# Sequential substitutions in a nanobody against an archaeal cyclophilin-like domain-containing protein

Target, an archaeal cyclophilin-like domain-containing protein: MKYRVILETKDGVLAVLIIDGIKAPLCTSKLIGNIPSKCRVYRIGEGLVEIPLGASSILEKPTTRVEVGDVFYSPSTKSIYIALKSQRLTRRVTILGRLEHDEYLHTLRNLKEGLRVNIKVEAQ

Starting nanobody, numbered sequentially along the chain: QVKLEESGGGSVQAGGSLRLSCAASGHIYRNYVMGWFRQVPGKEREGVARIERASGSTWYADSVRDRFTISQDNAKNTVYLQMNSLKLEDTAIYYCTLGHLLLVPDEGGYLVWGQGTQVTVSS

Computed backbone of the complex, before any changes:
């Protein structure tokens, strides 16, 4: 089962994440269980967007490599990330899914620091 | 935007001590790693010490292990480098750095660099 997780600002949709409940069922369950939610999101250098939404969970099919547009969970930071470039990470992470459309990358790469977002989910 | 302000550099005789400070301002999140690099003119920068903000975990270069101590005061968003038993070879420009826990340092993972502060050790 795939979920559309929508990041909204006061100015409209910032991004939509497609989260695959089959790929990482435990992490997906934790993520969906914390939505709807609100948080501030951050661009971390040129490589990541950080979404501090996740609860404690485990690694599932762990990797240290992410590709542009990947959505992943890090137990080390208890946070969800969007990869803005393909890169190696210092820690193993759980891949949750991907950005719905690459067009969201333009806005995410220019993200205002600490932008407040509302996070909601649609089942598919 | 995060800014780093360094202080505490200067001149000292071999065997002496100095304490460097680096204050971070702006939107500091718990997943940042702060640390110090140094550079002797004409040579490449080298890592000295770093500390993970959330866990307090530290790393030291072998050349400074047991002589230097990195510490933090999270209420002030400040890290300190206590440098004891200073040697002539510790003479360098010292740079405060800020990176992220997940970003690999040798792949451009340091996000912010201070202006540098001179440390000079004389005999």
């Amino acid at each position: 089962m795939k979920y559309r997780v929508i990041l909204e600002t006061k100015d409209g949709v910032l991004a939509v994440l497609i989260i695959d409940g089959i790929k990482a069922p435990l992490c997906t369950s934790k993520l969906i269980g914390n939505i709807p939610s609100k948080c501030r999101v951050y661009r971390i250098g040129e490589g990541l967007v950080e979404i501090p939404l996740g609860a404690s969970s485990i690694l599932e099919k762990p990797t240290t490599r992410v590709e542009v547009g990947d959505v992943f969970y890090s137990p080390s930071t208890k946070s969800i990330y969007i990869a803005l470039k393909s890169q190696r990470l210092t820690r193993r992470v759980t891949i949750l899914g991907r950005l719905e459309h690459d067009e969201y990358l333009h806005t995410l790469r220019n993200l205002k620091e600490g932008l407040r977002v509302n996070i909601k989910v649609e089942a598919q | 935007q995060v800014k780093l302000e360094e202080s505490g550099g200067g001149s000292v005789q071999a065997g002496g001590s100095l304490r460097l400070s680096c204050a971070a301002s702006g939107h500091i999140y718990r997943n940042y790693v702060m640390g110090w690099f140094r550079q002797v003119p004409g040579k490449e920068r080298e890592g000295v010490a770093r500390i993970e903000r959330a866990s307090g975990s530290t790393w030291y270069a072998d050349s400074v292990r047991d002589r230097f101590t990195i510490s933090q005061d999270n209420a002030k968003n400040t890290v300190y480098l206590q440098m004891n038993s200073l040697k002539l070879e510790d003479t360098a420009i010292y740079y405060c750095t800020l990176g992220h826990l997940l970003l690999v340092p040798d792949e451009g993972g340091y996000l912010v660099w201070g202006q540098g502060t001179q440390v000079t050790v004389s005999s």

All structures and binding outcomes described here were computed, and none was measured.

## L to I at position 101 and L to F at position 111

Changing L to I at position 101 and L to F at position 111, both in CDR3, gave a predicted gain in binding. L101 had rested on target S76; I101 moved to T77 and kept its backbone hydrogen bond to T90. L111 had touched only I44, whereas F111 covered I44 and G45. The larger aromatic ring at 111 may have helped, but the two changes were not separated. Both were carried forward.

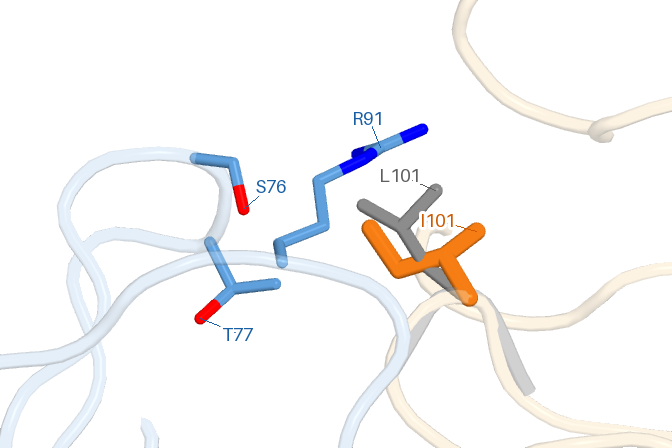
L to I at position 101, near target residues S76, T77 and R91; old side chain gray, new one orange, target residues blue. Only one of the repeated predictions is pictured each time, with dashes for its possible hydrogen bonds; the text goes by what most predictions agree on, which may be fewer bonds.

## Y to S at position 29 and G to D at position 108

With Y to S at position 29 (CDR1) and G to D at position 108 (CDR3), predicted binding was stronger again. Y29 had lain against target Y42, E50 and P52; the much smaller S29 kept only a marginal contact with E50. Neither G108 nor D108 had a steady target contact. The interface therefore lost surface while the prediction improved, which the contacts do not explain. Both substitutions joined the working design.

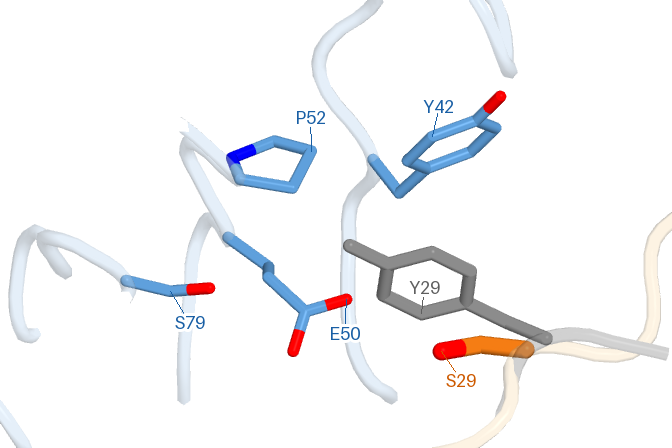
Y to S at position 29, with target residues Y42, E50, P52 and S79.

## I to L at position 101 and F to L at position 111

Returning both CDR3 positions to leucine, I to L at 101 and F to L at 111, made predicted binding weaker. L101 still touched T77 and kept its backbone hydrogen bond to T90, but lost the one to R91. L111 had no steady contact, where F111 had covered I44 and G45. Loss of the larger aromatic side chain is a likely contributor. The working design kept I101 and F111.

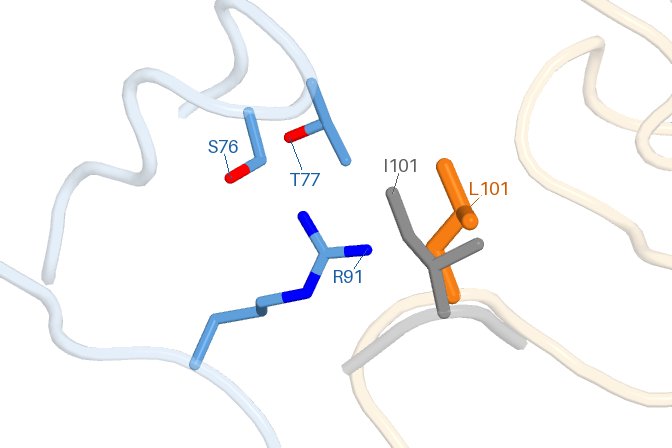
I to L at position 101, with target residues S76, T77 and R91.

## H to F at position 27, N to L at position 31 and Y to L at position 32

This CDR1 mutant, with H to F at position 27, N to L at 31 and Y to L at 32, showed a predicted loss. F27 left target Y42 for R40 and G114. L31 touched E50 and T77 but could not replace N31's hydrogen bond to E50, and L32 retained little of Y32's contact with I44. E52 in CDR2 also lost its salt bridge with R91. Placing a nonpolar side chain beside charged E50 probably hurt. None of the three was kept.

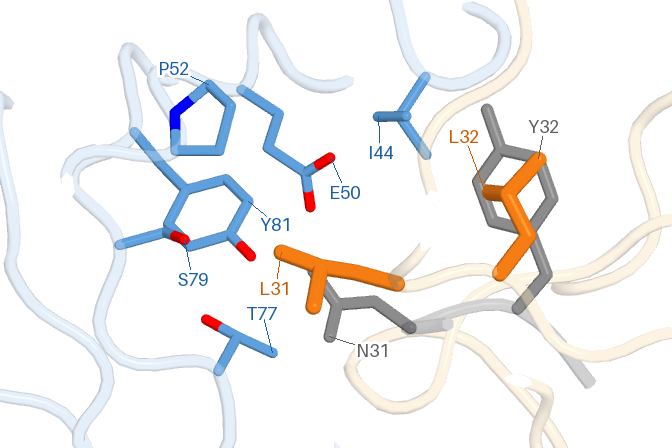
N to L at position 31 and Y to L at position 32, with target residues I44, E50, P52, T77, S79 and Y81.

## V to A at position 33, I to L at position 101 and F to L at position 111

Predicted binding was much weaker with V to A at position 33 (CDR1), I to L at 101 and F to L at 111. The CDR3 pair had already been tried alone, with a smaller loss, so V33A appears to account for the extra damage. Neither V33 nor A33 had a steady target contact; the smaller alanine may have weakened packing inside the nanobody. L111 again lost I44 and G45. The working design was unchanged.

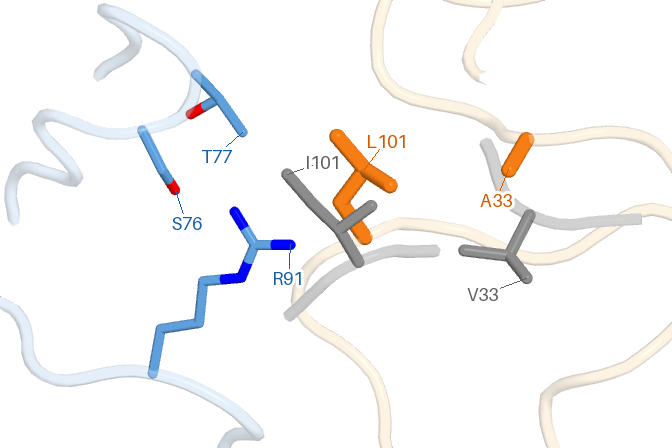
V to A at position 33 and I to L at position 101, with target residues S76, T77 and R91.

## L to H at position 103 and P to Q at position 105

A large predicted loss followed L to H at position 103 and P to Q at position 105 in CDR3. L103 had rested on target L48. H103 instead made a hydrogen bond to Q87 and a backbone hydrogen bond to T90, while Q105 touched T90 more fully than P105 had. Putting a polar side chain in place of a greasy one at 103 may have cost more than these contacts returned. Both were dropped.

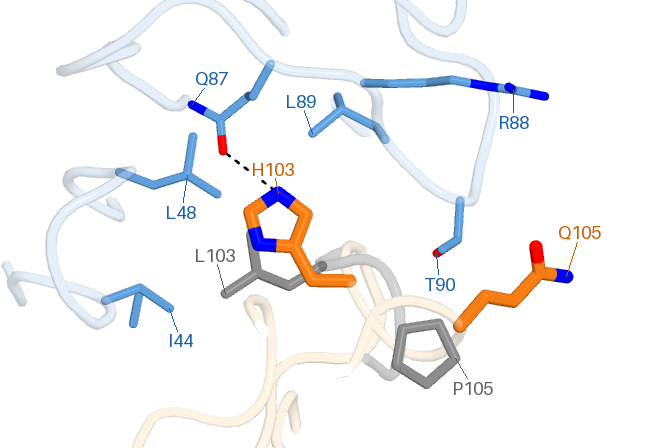
L to H at position 103 and P to Q at position 105, with target residues I44, L48, Q87, R88, L89 and T90.

## I to S at position 101 and L to W at position 102

The mutant with I to S at position 101 and L to W at position 102 was predicted to bind far more weakly. S101 lost T77 and its backbone hydrogen bonds to T90 and R91. W102 reached F72, S74, T77, Y81 and R91, but the backbone hydrogen bonds between position 102 and T90 disappeared. The nanobody's predicted placement shifted, and E52 lost R91. The bulk of tryptophan may not have fitted the original arrangement. Neither was kept.

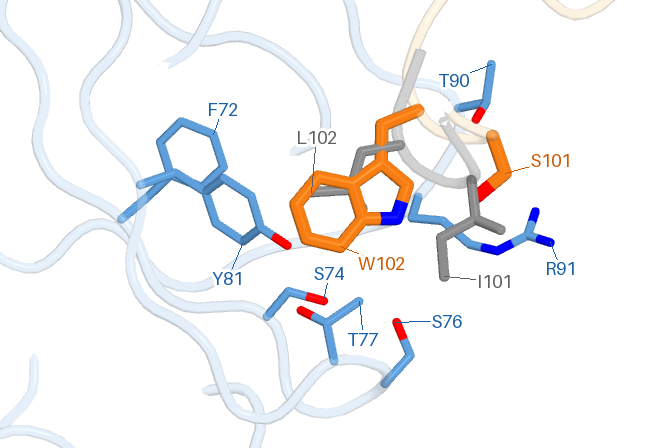
I to S at position 101 and L to W at position 102, with target residues F72, S74, S76, T77, Y81, T90 and R91.

## E to T at position 52, L to V at position 102 and V to F at position 104

Combining E to T at position 52 (CDR2) with L to V at 102 and V to F at 104 (CDR3) weakened predicted binding. T52 is uncharged and could not keep E52's salt bridge with target R91, a plausible part of the loss. V102 gave up S74, Y81 and R91, retaining one backbone hydrogen bond with T90. F104 gained firm contact with R88, L89 and T90, without rescuing the mutant. The working design stood.

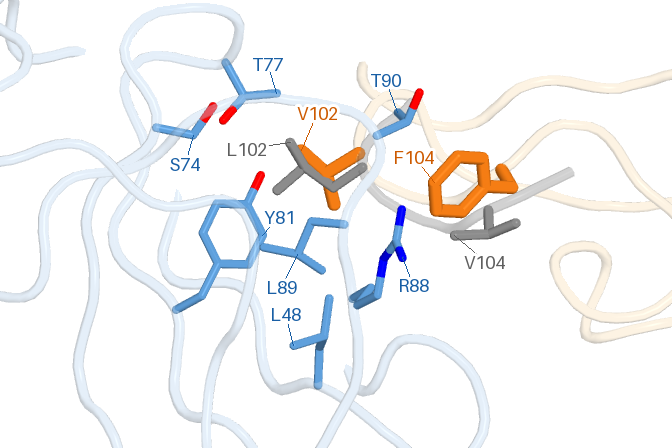
L to V at position 102 and V to F at position 104, with target residues L48, S74, T77, Y81, R88, L89 and T90.

## S to K at position 29, N to H at position 31 and L to I at position 102

There was a large predicted loss with S to K at position 29, N to H at 31 and L to I at 102. K29 lay against target Y42. H31 kept T77 but lost the hydrogen bond to E50, a polar contact that may have mattered. I102 preserved the backbone hydrogen bonds with T90 and touched L48, F72, Y81 and R91, so its own contacts show no obvious fault. All three were set aside.

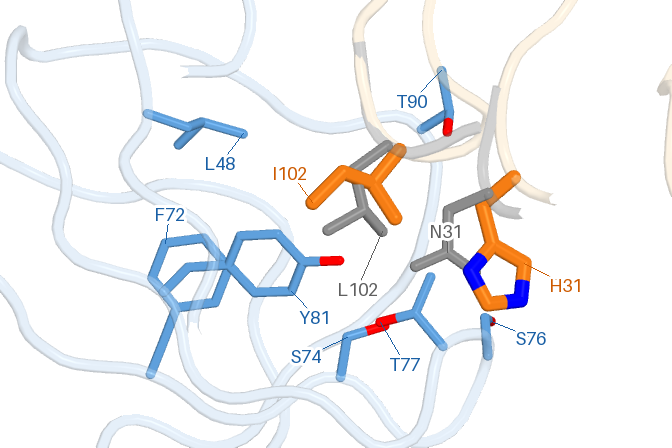
N to H at position 31 and L to I at position 102, with target residues L48, F72, S74, S76, T77, Y81 and T90.

## H to M at position 100 and L to Y at position 103

Predicted binding fell with H to M at position 100 and L to Y at position 103. M100 still covered target I44 and Y81, but its nonpolar side chain could not replace H100's hydrogen bond to E50, which may explain part of the loss. Y103 extended from L48 to I44, Q87 and L89, with a hydrogen bond to Q87. Those added contacts did not bring a gain, and H100 and L103 remained.

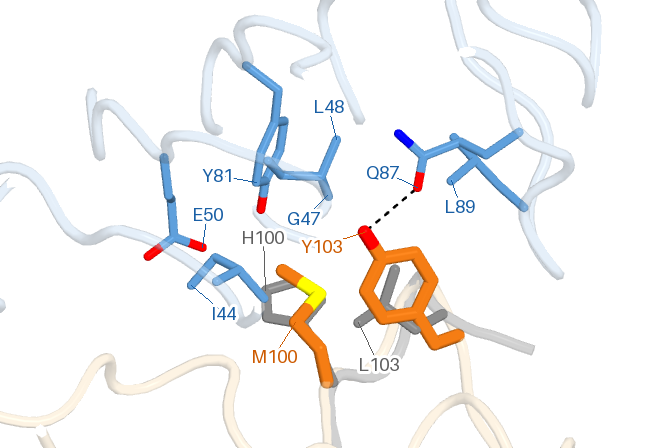
H to M at position 100 and L to Y at position 103, with target residues I44, G47, L48, E50, Y81, Q87 and L89.

## L to Q at position 102 and F to W at position 111

L to Q at position 102 and F to W at position 111 left predicted binding essentially unchanged. Q102 gave up the contacts with target Y81 and R91 side chains for hydrogen bonds to S74 and the backbone of R91, while its backbone still bonded to T90. W111, also a large aromatic, covered I44 and G45 as F111 had. The new polar contacts may have offset the lost nonpolar ones. With no gain, neither was adopted.

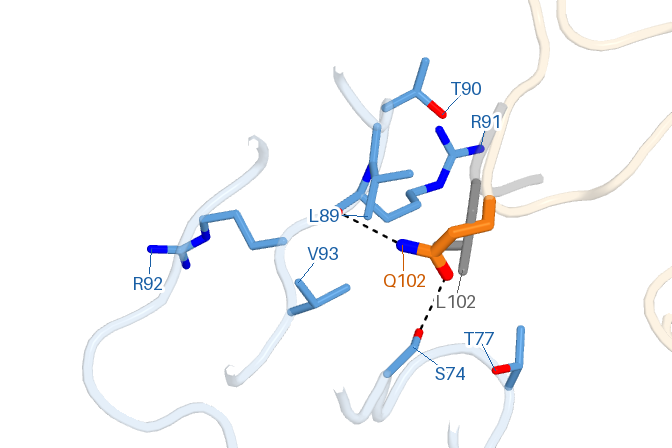
L to Q at position 102, with target residues S74, T77, L89, T90, R91, R92 and V93.

## L to F at position 103 and V to L at position 104

The pair L to F at position 103 and V to L at position 104 made no real difference to predicted binding. F103 touched target I44, G47 and L48, more than L103 had, and L104 settled against R88 and T90, where V104 had made only slight contact. Both exchanges kept the side chains nonpolar, which may be why they were tolerated. The working design was retained.

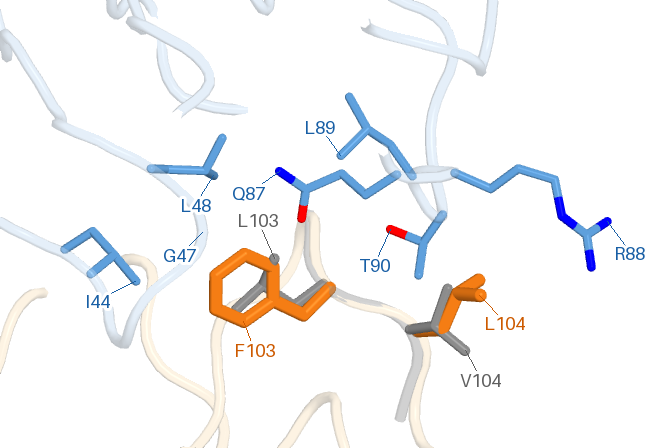
L to F at position 103 and V to L at position 104, with target residues I44, G47, L48, Q87, R88, L89 and T90.

## H to Q at position 100, I to W at position 101 and F to Y at position 111

H to Q at position 100, I to W at 101 and F to Y at 111 together brought a large predicted loss. Q100 kept target I44 and bonded to Y81, but no longer to E50. W101 moved from T77 to S76 and R91, and Y111 held I44 and G45. The missing polar link to E50 and the bulk of W101 are both possible causes. None was carried forward.

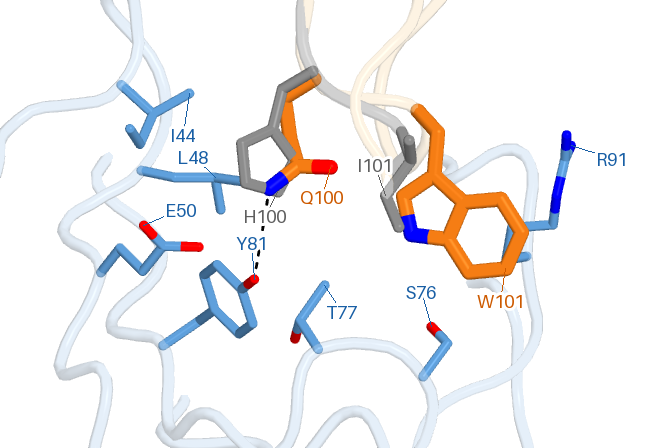
H to Q at position 100 and I to W at position 101, with target residues I44, L48, E50, S76, T77, Y81 and R91.

## L to A at position 102, L to F at position 103 and F to A at position 111

Predicted binding dropped sharply with L to A at position 102, L to F at 103 and F to A at 111. A102 kept only a backbone hydrogen bond to T90, and A111 touched nothing steadily. F103 spread over target L48, F72, S74, Y81, L89 and V93 as the nanobody's placement shifted, and E52 lost R91. Two small alanines probably left too little contact surface. The mutant was not kept.

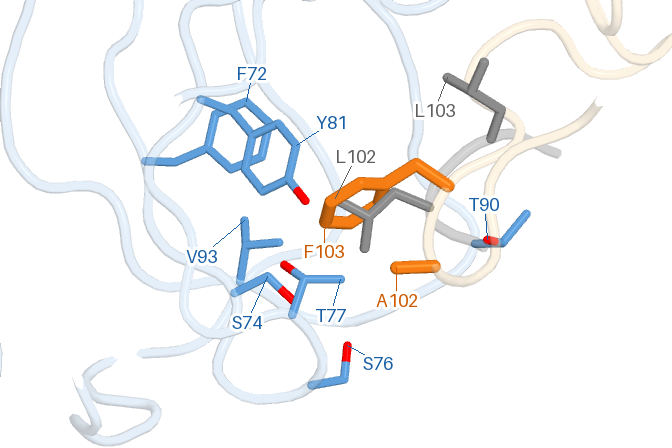
L to A at position 102 and L to F at position 103, with target residues F72, S74, S76, T77, Y81, T90 and V93.

## L to I at position 102 and L to S at position 103

Another large predicted loss came with L to I at position 102 and L to S at position 103. I102 kept its backbone hydrogen bonds with T90 and touched target L48, F72, Y81, L89 and R91. S103, small and polar, made only slight contact with its surroundings, a plausible weakness. The share due to each change is unknown, and both leucines stayed.

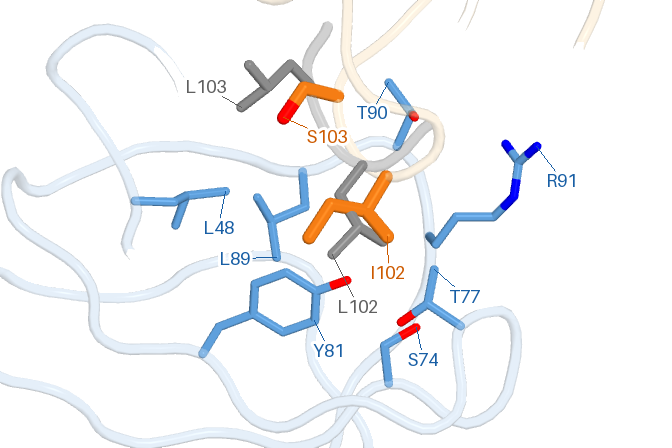
L to I at position 102 and L to S at position 103, with target residues L48, S74, T77, Y81, L89, T90 and R91.

## Y to L at position 32, V to P at position 104 and Y to F at position 110

Y to L at position 32 (CDR1), with V to P at 104 and Y to F at 110 (CDR3), gave stronger predicted binding. L32 nearly lost target I44, P104 rested on T90, and position 110 had no steady contact before or after. Elsewhere, H27 exchanged Y42 for R40, including a hydrogen bond, V2 reached E113, and L103 let go of L48. The new polar contact with R40 may have helped, but the three changes cannot be ranked. All were adopted.

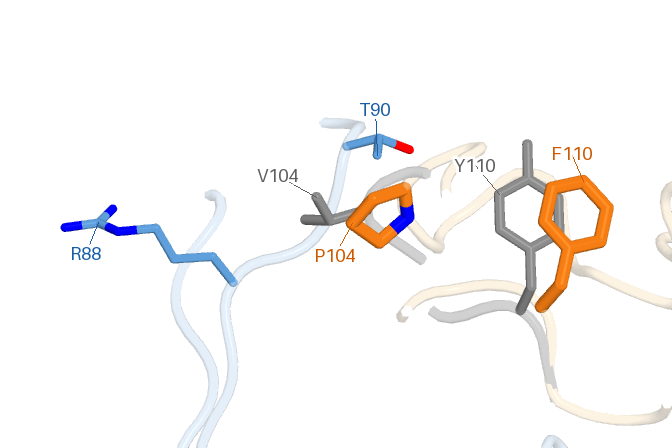
V to P at position 104 and Y to F at position 110, with target residues R88 and T90.

## Final design

The last mutant was the best overall, with predicted binding far stronger than the start. It carries Y29S, Y32L, L101I, V104P, G108D, Y110F and L111F.

Final nanobody: QVKLEESGGGSVQAGGSLRLSCAASGHISRNLVMGWFRQVPGKEREGVARIERASGSTWYADSVRDRFTISQDNAKNTVYLQMNSLKLEDTAIYYCTLGHILLPPDEDGFFVWGQGTQVTVSS

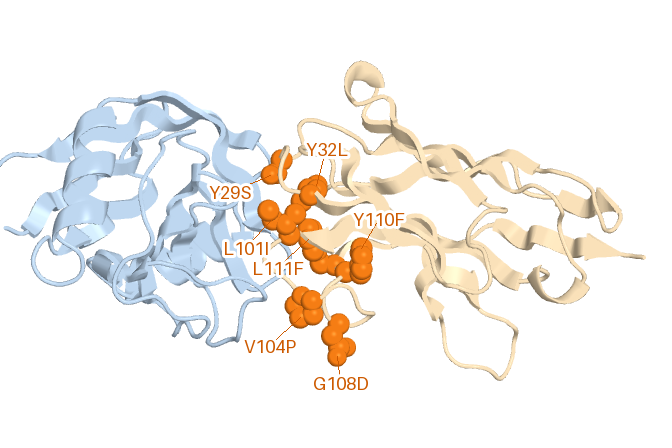
The whole final complex, target pale blue and nanobody pale orange, with side chains that differ from the start as orange spheres.

## What this target wants from a binder

The predictions favor a CDR3 centered on positions 100 to 104 and 111. At 100, histidine serves best: it touches I44 and Y81 and bonds to E50, and both replacements lost that bond in weaker mutants. Position 101 favors isoleucine near T77; serine and tryptophan appeared only in much weaker mutants. At 102, leucine is the safe choice, since glutamine was merely tolerated and all other replacements accompanied losses.

Position 103 should avoid small or polar side chains such as serine and histidine, though contact with L48 is not essential, as the final design lacks it. Proline at 104 came with a gain but was never tested alone. Position 111 favors a large aromatic against I44 and G45: phenylalanine did well and tryptophan was tolerated, while leucine and alanine lost the contact. Tyrosine kept it in a failing combination, so its own effect is unclear.

Outside CDR3, the predictions favor asparagine at 31, facing E50 and T77, and an acidic residue at 52 to pair with R91. Serine at 29 is preferable to a large or charged side chain there, though that evidence comes from combinations. Valine at 33 is worth keeping despite lacking target contact. Leucine at 32 appeared in both a weaker and a stronger mutant, so its value depends on its companions or remains hidden by them. Above all, added contact alone is a poor guide: several mutants touched more of the target and were still predicted to bind less well.